# Editing a minibinder against a Haloarchaeobius Tat signal sequence protein

The target was a Haloarchaeobius protein, or possibly one domain of it, annotated as a twin-arginine translocation (Tat) pathway signal sequence. Its site comprised helices bearing aromatic, aliphatic and polar side chains, bordered by loops with several acidic residues.

Target sequence: MPQDSSTTRRSVLAGGAAALAGLAGCLGGNQVQKSEPNQDGEGTLGELRWILEETHGMSVTSMTYSDEVVTLEYESQASDRAESRDEIGQVISSYGLIIDSGGPSTRLEAAIADRFESQAEEYHVEATWVDQWRSGEMSDALVAQRVFNTRRFPESATE

Starting minibinder, 64 residues: NSSAEERRRWQSLVRRLRRVIPTADEATQRELYRLITTTMWRALQSPDFGEGGATDELRRFLAR

This is the structural model for those sequences.
């Protein structure tokens, strides 16, 4: 069941436990650490997490990187399908920005938690779709349409 | 094709913005990322990139 959300976390940044809770202490392996923008201009996955959490206010519960795939889990704040599509758009555009800036990933796989009953459960984004948009080769296909076509819905939500 | 031209202008603008973002305070960083990703989202959904004025909003922010 859903946890109460946000304001009562063990990882409250009063401080000292952040080093243990943020990464190494949990040893989740490939957890992506949030990082502030850097002057290089090169996109990083830490910047991706920063944008999702700080700019868009998303509740990211896990972001890992392995074999060129970002695996993202977040708690949804959507109450209907239009809002869920907006959340997906925030992920697409943030990932697209990072890939367009030289980020290292070829694919992002997303899982949505705290869903309303008919909400999509999963979707994915291929970096090549962003590359095609950047190069001008997307005349017949839109990146968003491709991502939405990868959505997987619970059986009770499909007609 | 005006959509392709707008995409190129947008990409050039974003590249310049990313050089400024690290020197801005956190509130400004959030606002710039919000504007960039919102504009990118519109572009990724529509063949008429730029028609809705999203690039203009970003340009106005930069003119401050």
């Amino acid at each position: 069941m859903p946890q109460d959300s946000s304001t009562t976390r063990r990882s409250v940044l009063a401080g000292g436990a952040a080093a243990l809770a943020g990464l190494a202490g949990c040893l989740g392996g490939n957890q992506v650490q949030k990082s502030e923008p850097n002057q290089d201009g090169e996109g990083t996955l830490g910047e991706l997490r920063w944008i999702l959490e700080e700019t868009h206010g998303m509740s990211v519960t896990s972001m890992t990187y392995s074999d060129e795939v970002v695996t993202l889990e977040y708690e949804s704040q959507a109450s209907d399908r239009a809002e869920s599509r907006d959340e997906i758009g925030q992920v697409i555009s943030s990932y697209g920005l990072i890939i367009d800036s030289g980020g290292p990933s070829t694919r992002l796989e997303a899982a949505i938690a705290d869903r309303f009953e008919s909400q999509a459960e999963e979707y994915h984004v291929e970096a090549t779709w962003v590359d095609q948009w950047r190069s001008g080769e997307m005349s017949d296909a839109l990146v968003a349409q491709r991502v939405f076509n990868t959505r997987r819905f619970p059986e009770s939500a499909t007609e | 094709n005006s959509s392709a031209e707008e995409r190129r202008r947008w990409q050039s603008l974003v590249r310049r913005l990313r050089r400024v973002i690290p020197t801005a305070d956190e509130a400004t960083q959030r606002e710039l990322y919000r504007l960039i990703t919102t504009t990118m989202w519109r572009a990724l959904q529509s063949p008429d990139f730029g028609e809705g004025g999203a690039t203009d909003e970003l340009r106005r922010f930069l003119a401050r």

All structures and binding outcomes here were computed predictions; none was measured experimentally. Each trial edited the binder and was compared with the baseline, the best design up to that point. Edits were carried forward only where stated.

## Trial 1: Met40 to Asn

Met40, in the binder's second helix, lay against target Ser93, Gly96, Leu97 and Trp133. With Asn there, predicted binding weakened sharply. No reliable complex emerged; a polar amide may have been poorly suited to this partly hydrophobic patch.

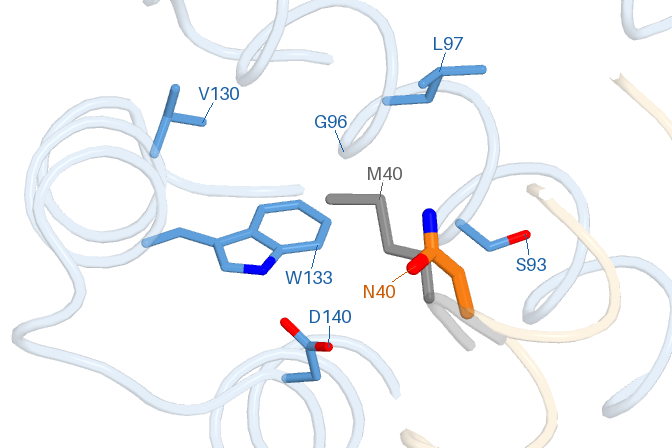
Binder Met40 (gray) to Asn (orange), with target residues in blue, including Ser93, Leu97 and Trp133. In every panel, a dashed line is a polar contact in that particular model; the text follows the consensus of the predictions, so the two can differ.

## Trial 2: Trp10 to Met, Arg18 to Asn, Glu26 to Val

Binder Trp10 touched target Trp133, and binder Glu26 lay near target Glu54. The binder's Arg18 formed a salt bridge with target Glu47 and hydrogen bonds with target Gly41 and Ser101. So edited, the binder was predicted to bind far less readily. Its placement became uncertain, perhaps through loss of the arginine's bonds, though no edit was isolated.

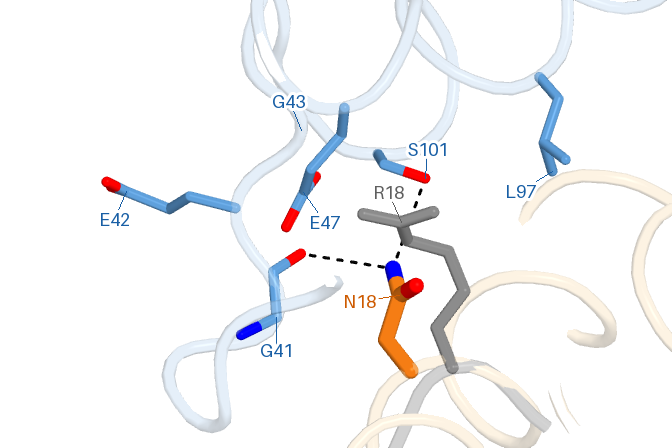
Arg18 to Asn, with target Gly41, Glu47 and Ser101.

## Trial 3: Glu26 to Ala

Binder Glu26, in the second helix, held its negative charge near target Glu54. The Ala substitution was about neutral for predicted affinity. Alanine only grazed target Trp50, and any repulsion it relieved was apparently minor.

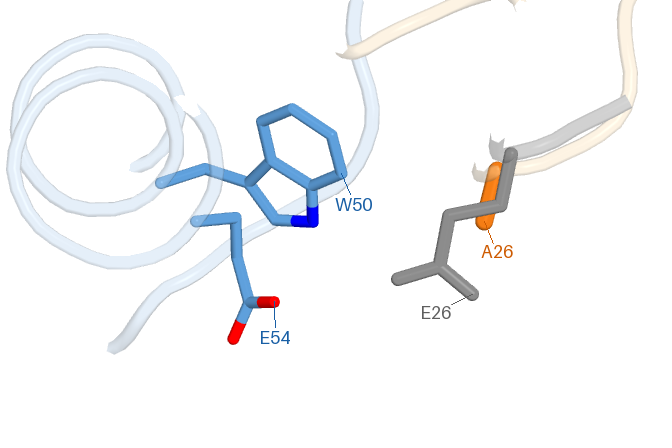
Glu26 to Ala, with target Trp50 and Glu54.

## Trial 4: Gln11 to Leu

Gln11, in the binder's first helix, rested on target Arg134. Modelled binding after the edit was essentially unchanged. Leucine also reached target Trp133, and binder Ser3 and Arg7 bonded to target Asp140, without evident benefit.

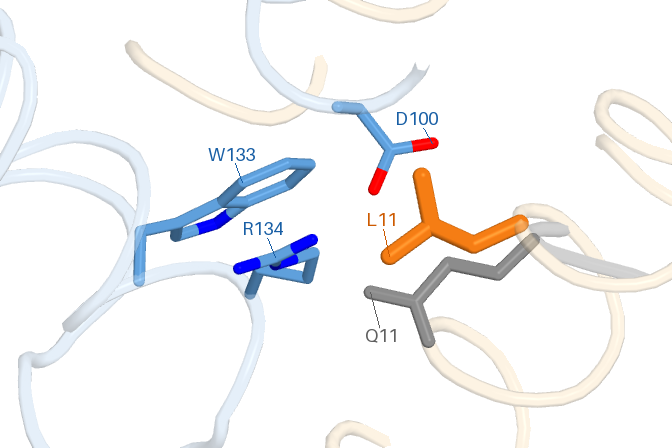
Gln11 to Leu, with target Asp100, Trp133 and Arg134.

## Trial 5: Tyr33 to Asn

Binder Tyr33, in the second helix, nestled among target Pro37, Glu47, Trp50, Ile51, Thr55 and Leu97, hydrogen-bonding to the glutamate. The sequence containing Asn was predicted to bind much more loosely. Of those partners only Ile51 remained, suggesting that a small amide could not fill the ring's space.

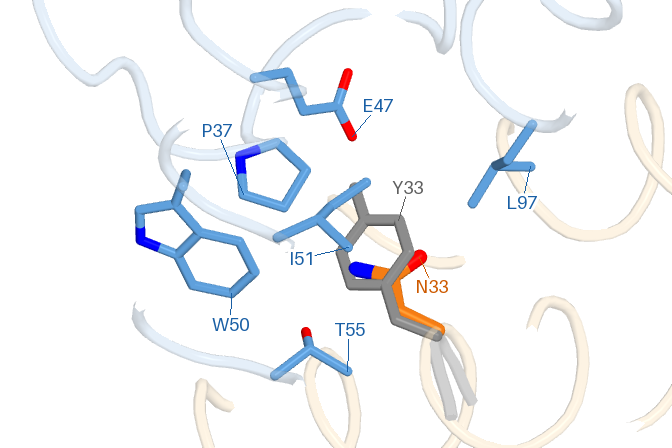
Tyr33 to Asn, with target Glu47, Trp50 and Ile51.

## Trial 6: Ile21 to Val, Tyr33 to Leu, Arg34 to Ile

The binder was altered at the pocket-filling Tyr33 and at Ile21 and Arg34, which respectively touched target Pro37 and brushed target Thr55. Its predicted grip loosened greatly. Valine kept the proline contact and isoleucine settled on the threonine, but leucine reached only target Ile51. As in trial 5, the missing tyrosine was the likely cause, although the other edits may have contributed.

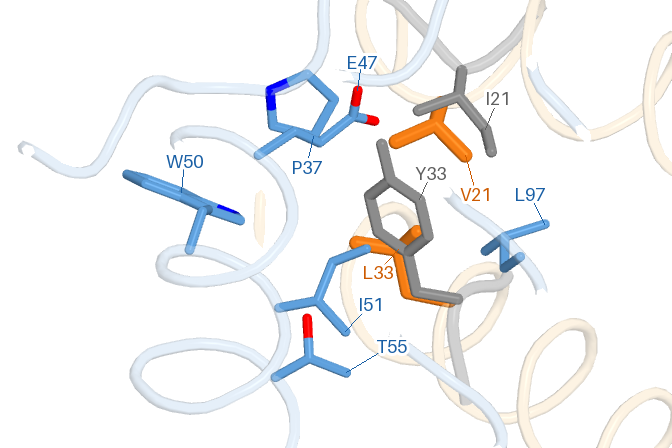
Tyr33 to Leu and Ile21 to Val, with target Pro37, Glu47 and Ile51.

## Trial 7: Leu44 to Val

Binder Leu44, late in the second helix, contacted target Trp133 and Val143 and made backbone hydrogen bonds with target Val143 and Ala144. With Val, predicted binding weakened. Valine met target Asp140 and Ala141 instead; its shorter, β-branched side chain probably seated the helix end differently.

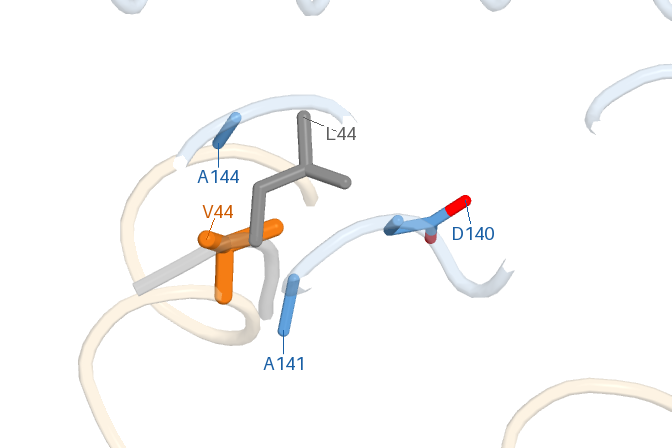
Leu44 to Val, the old binder overlaid on the new pose, with target Asp140, Ala141 and Ala144.

## Trial 8: Pro22 to Thr, Thr23 to Leu, Met40 to Ser

Binder Pro22 lay along target Pro37, Asn38 and Gln39, binder Thr23 skimmed that glutamine, and binder Met40 covered the patch around target Leu97. The edited binder was expected to bind far less readily. No dependable pose was found. Packing may have suffered at both the loop and the patch, but the effects could not be separated.

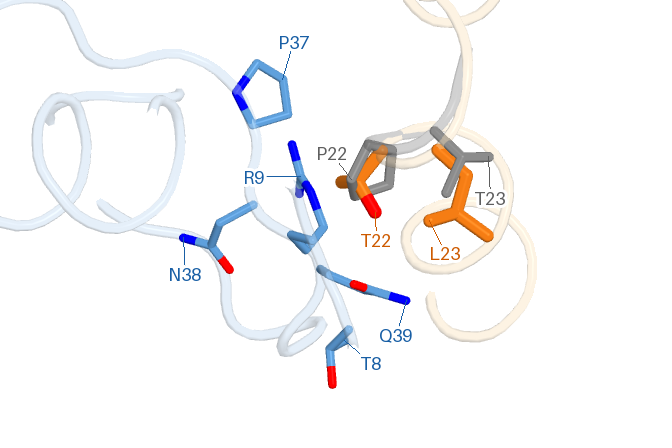
Pro22 to Thr and Thr23 to Leu, with target Pro37, Asn38 and Gln39.

## Trial 9: Arg30 to His

Binder Arg30, in the second helix, leaned on target Trp50 and formed a salt bridge and a hydrogen bond with target Glu54. The His substitution left predicted affinity about level. Histidine touched both residues and hydrogen-bonded to target Thr55, so the salt bridge appeared dispensable.

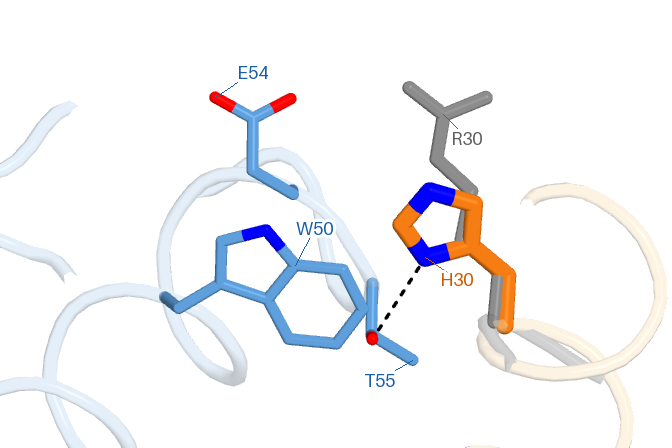
Arg30 to His, with target Trp50, Glu54 and Thr55.

## Trial 10: Trp41 to Ser

Binder Trp41, in the second helix, fitted against target Gly89, Ile92, Ala144 and Phe148. Computed binding after the edit was greatly reduced. Serine made only glancing contacts, presumably leaving this hydrophobic surface uncovered.

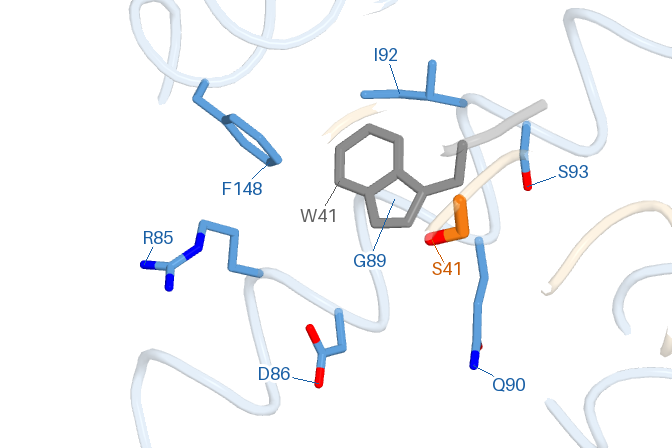
Trp41 to Ser, with target Gly89, Ile92 and Phe148.

## Trial 11: Arg18 to Glu, Ile36 to Val, Ser46 to Thr

In the binder, Arg18 paired with target Glu47, Ile36 touched target Leu97, and loop residue Ser46 grazed target Leu142. The sequence containing these edits was predicted to bind far more loosely. It had no well-defined pose. Charge reversal beside target Glu47 was a plausible cause, but was not tested alone.

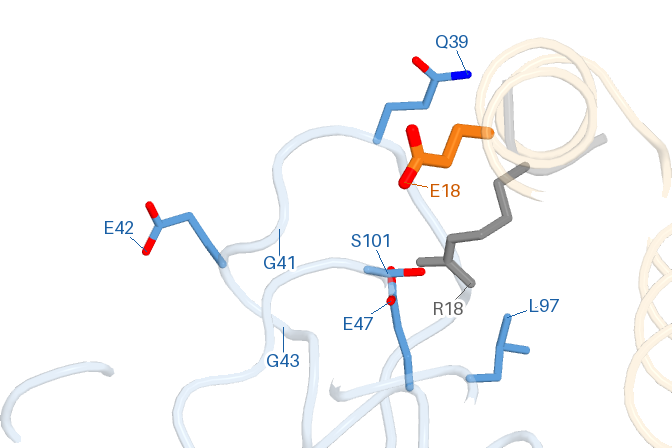
Arg18 to Glu, with target Glu42, Glu47 and Ser101.

## Trial 12: Arg18 to Val, Tyr33 to Trp, Ala43 to Phe

The binder was altered at Arg18 and Tyr33, both bonded to target Glu47, and at Ala43, which touched target Trp133. Its modelled grip became much looser. The pose shifted: valine barely reached target Ser101, tryptophan kept only target Pro37 and Ile51, and phenylalanine brushed target Asp140. Lost polar bonds and added bulk could each have mattered.

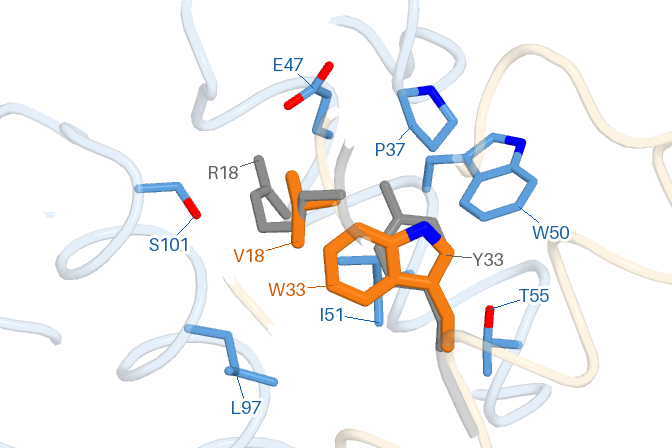
Tyr33 to Trp and Arg18 to Val, with target Pro37, Glu47, Ile51 and Ser101.

## Trial 13: Met40 to Thr

Binder Met40 spanned target Ser93, Gly96, Leu97 and Trp133. With Thr, predicted binding held steady. Threonine retained only target Ser93, while binder Trp41 gained a hydrogen bond to target Asp86. Methionine's reach thus seemed unnecessary, and threonine's methyl group may have suited the patch better than asparagine's amide.

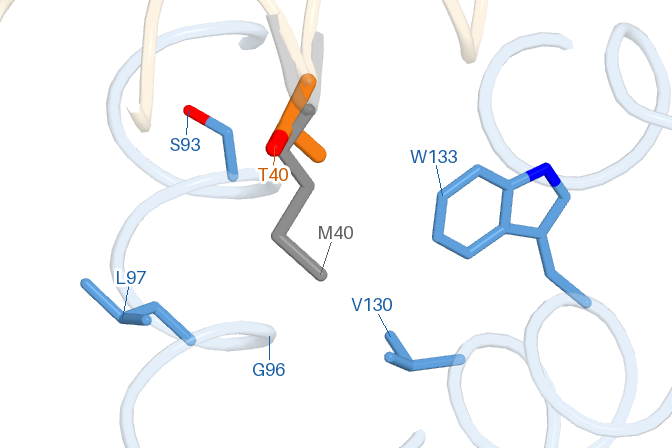
Met40 to Thr, with target Ser93, Leu97 and Trp133.

## Trial 14: Arg30 to Gly

This edit removed the binder side chain that lay across target Trp50 and Glu54. The binder was predicted to bind about as before. Glycine scarcely touched target Trp50 and Thr55, supporting the inference that the arginine contributed little.

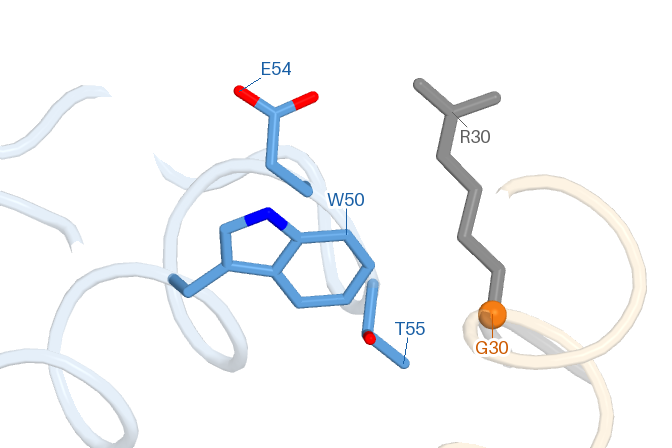
Arg30 to Gly, with target Trp50, Glu54 and Thr55.

## Trial 15: Ile21 to Val, Gln29 to Ala, Leu44 to Ser

Binder Ile21 and Gln29 both touched target Pro37, while binder Leu44 met target Trp133 and Val143. The triple substitution sharply reduced predicted affinity. No trustworthy complex resulted. Given trial 7, loss of the leucine was a reasonable suspect, though not an isolated one.

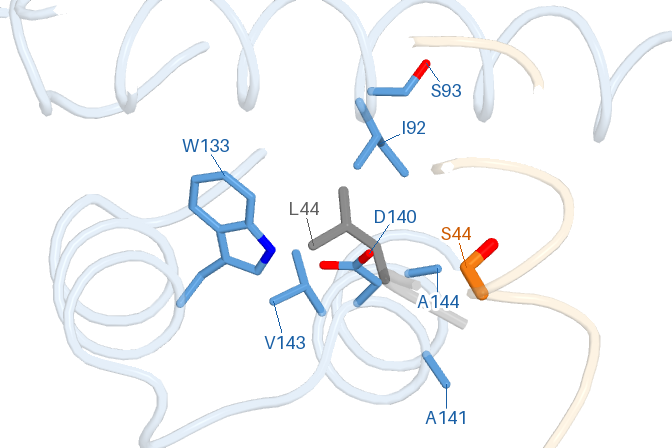
Leu44 to Ser, with target Trp133, Val143 and Ala144.

## Trial 16: Arg7 to Ala, Glu26 to Asp, Arg30 to Leu

Binder Arg7, in the first helix, lay on target Trp133 and hydrogen-bonded to its backbone; binder Glu26 and Arg30 sat by target Glu54. Predicted binding after these edits was much reduced. The binder could not be placed confidently. Earlier tolerance at its positions 26 and 30 pointed toward Arg7, but Asp and Leu were never tried there singly.

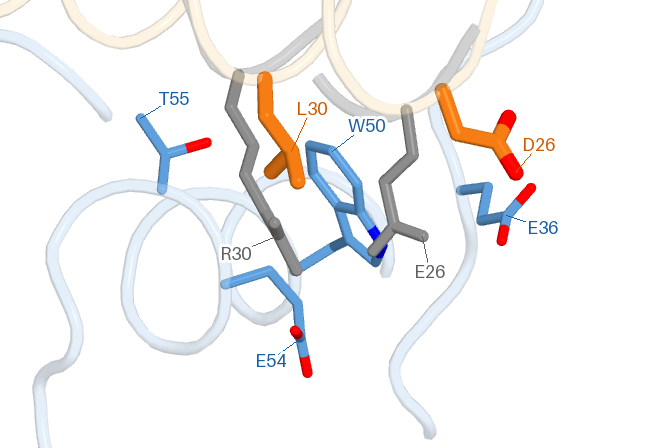
Arg30 to Leu and Glu26 to Asp, with target Glu36, Trp50 and Glu54.

## Trial 17: Glu51 to Ala

Glu51, in a binder loop, had no consistent contact with the target. The sequence containing Ala was predicted to bind more tightly and became the baseline. Alanine made no lasting contact either, and binder Glu26 now approached the like charge of target Glu36. The contacts did not explain the gain, although reduced negative charge might suit an acidic target.

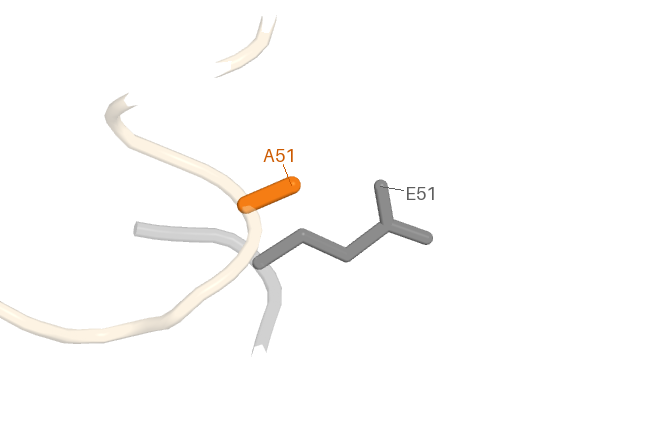
Glu51 to Ala, with no target residue close enough to be drawn.

## Trial 18: Trp10 to Phe, Glu26 to Arg, Ala43 to Gly

The binder was altered at Trp10, which touched target Trp133, at Glu26, near target Glu36, and at Ala43, now without a steady partner. Its predicted grip tightened, and all three edits entered the baseline.

Arginine formed a salt bridge with target Glu36 and rested on target Trp50. Glycine's backbone hydrogen-bonded to target Trp133 and Ala141. The new phenylalanine only grazed target Trp133, which binder Phe49 now contacted. Binder Ser3 and Arg18 gained hydrogen bonds to target Asp140 and Glu42, respectively. Turning repulsion into attraction and letting the backbone approach more closely may both have helped, but no single edit could be credited.

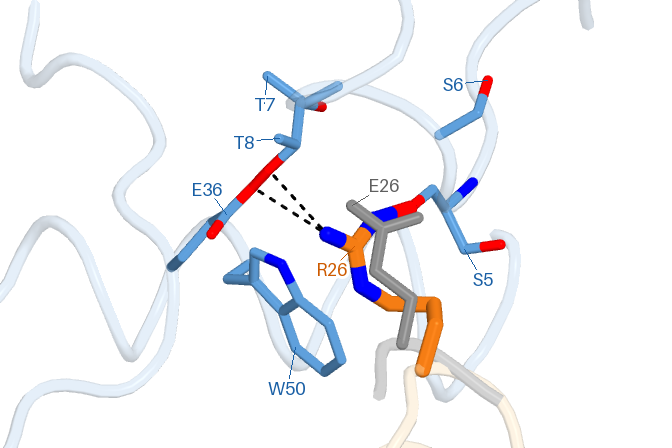
Glu26 to Arg, with target Glu36 and Trp50.

## Trial 19: Pro47 to Gly

Pro47, in a binder loop, lightly touched target Asp140 and Ala141. With Gly, predicted binding weakened. Glycine brushed only the aspartate, and hydrogen bonds from binder Ser3 to target Asp140 and from binder Gly43 to target Trp133 disappeared. Proline's rigidity may have steadied the neighbouring helix end.

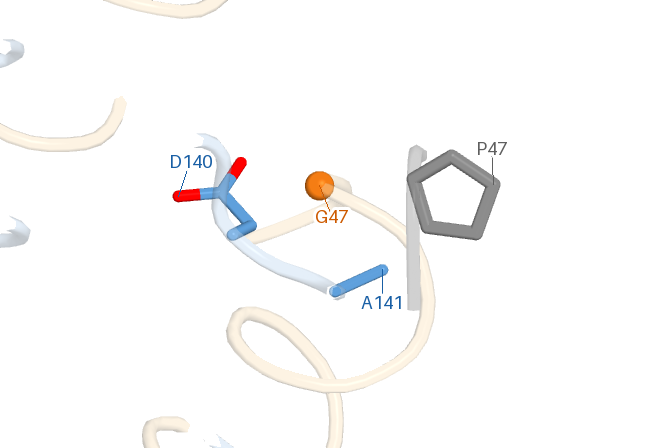
Pro47 to Gly, with target Asp140 and Ala141.

## The final design

The best design came from trial 18 and carried Trp10 to Phe, Glu26 to Arg, Ala43 to Gly and Glu51 to Ala. It was predicted to bind far better than the starting design, with a confidently modelled interface.

Final sequence: NSSAEERRRFQSLVRRLRRVIPTADRATQRELYRLITTTMWRGLQSPDFGAGGATDELRRFLAR

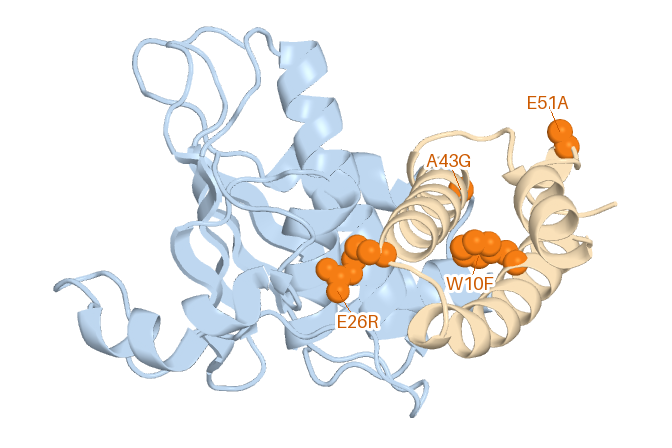
The final complex, with the target pale blue, the binder pale orange and side chains differing from the start as orange spheres.

## What the target wants from a binder

The predictions favored a second helix carrying large, well-fitted side chains: Tyr33 in the pocket by target Glu47 and Ile51, Trp41 against target Ile92 and Phe148, and Leu44 against target Trp133 and Val143. A smaller residue at any one of these weakened predicted binding. Binder Arg18 and Arg7 also seemed worth keeping, although that evidence came only from combined edits.

Around this core, the predictions favored Pro at binder position 47, Ala over Glu at 51, and Phe10, Arg26 and Gly43 as a set. Binder positions 11 and 30 tolerated the single edits tried, while position 40 accepted Met or Thr but not Asn. The predictions argued against shrinking the core side chains, making the loop flexible at binder position 47 and, more tentatively, placing negative charge opposite the target's glutamates.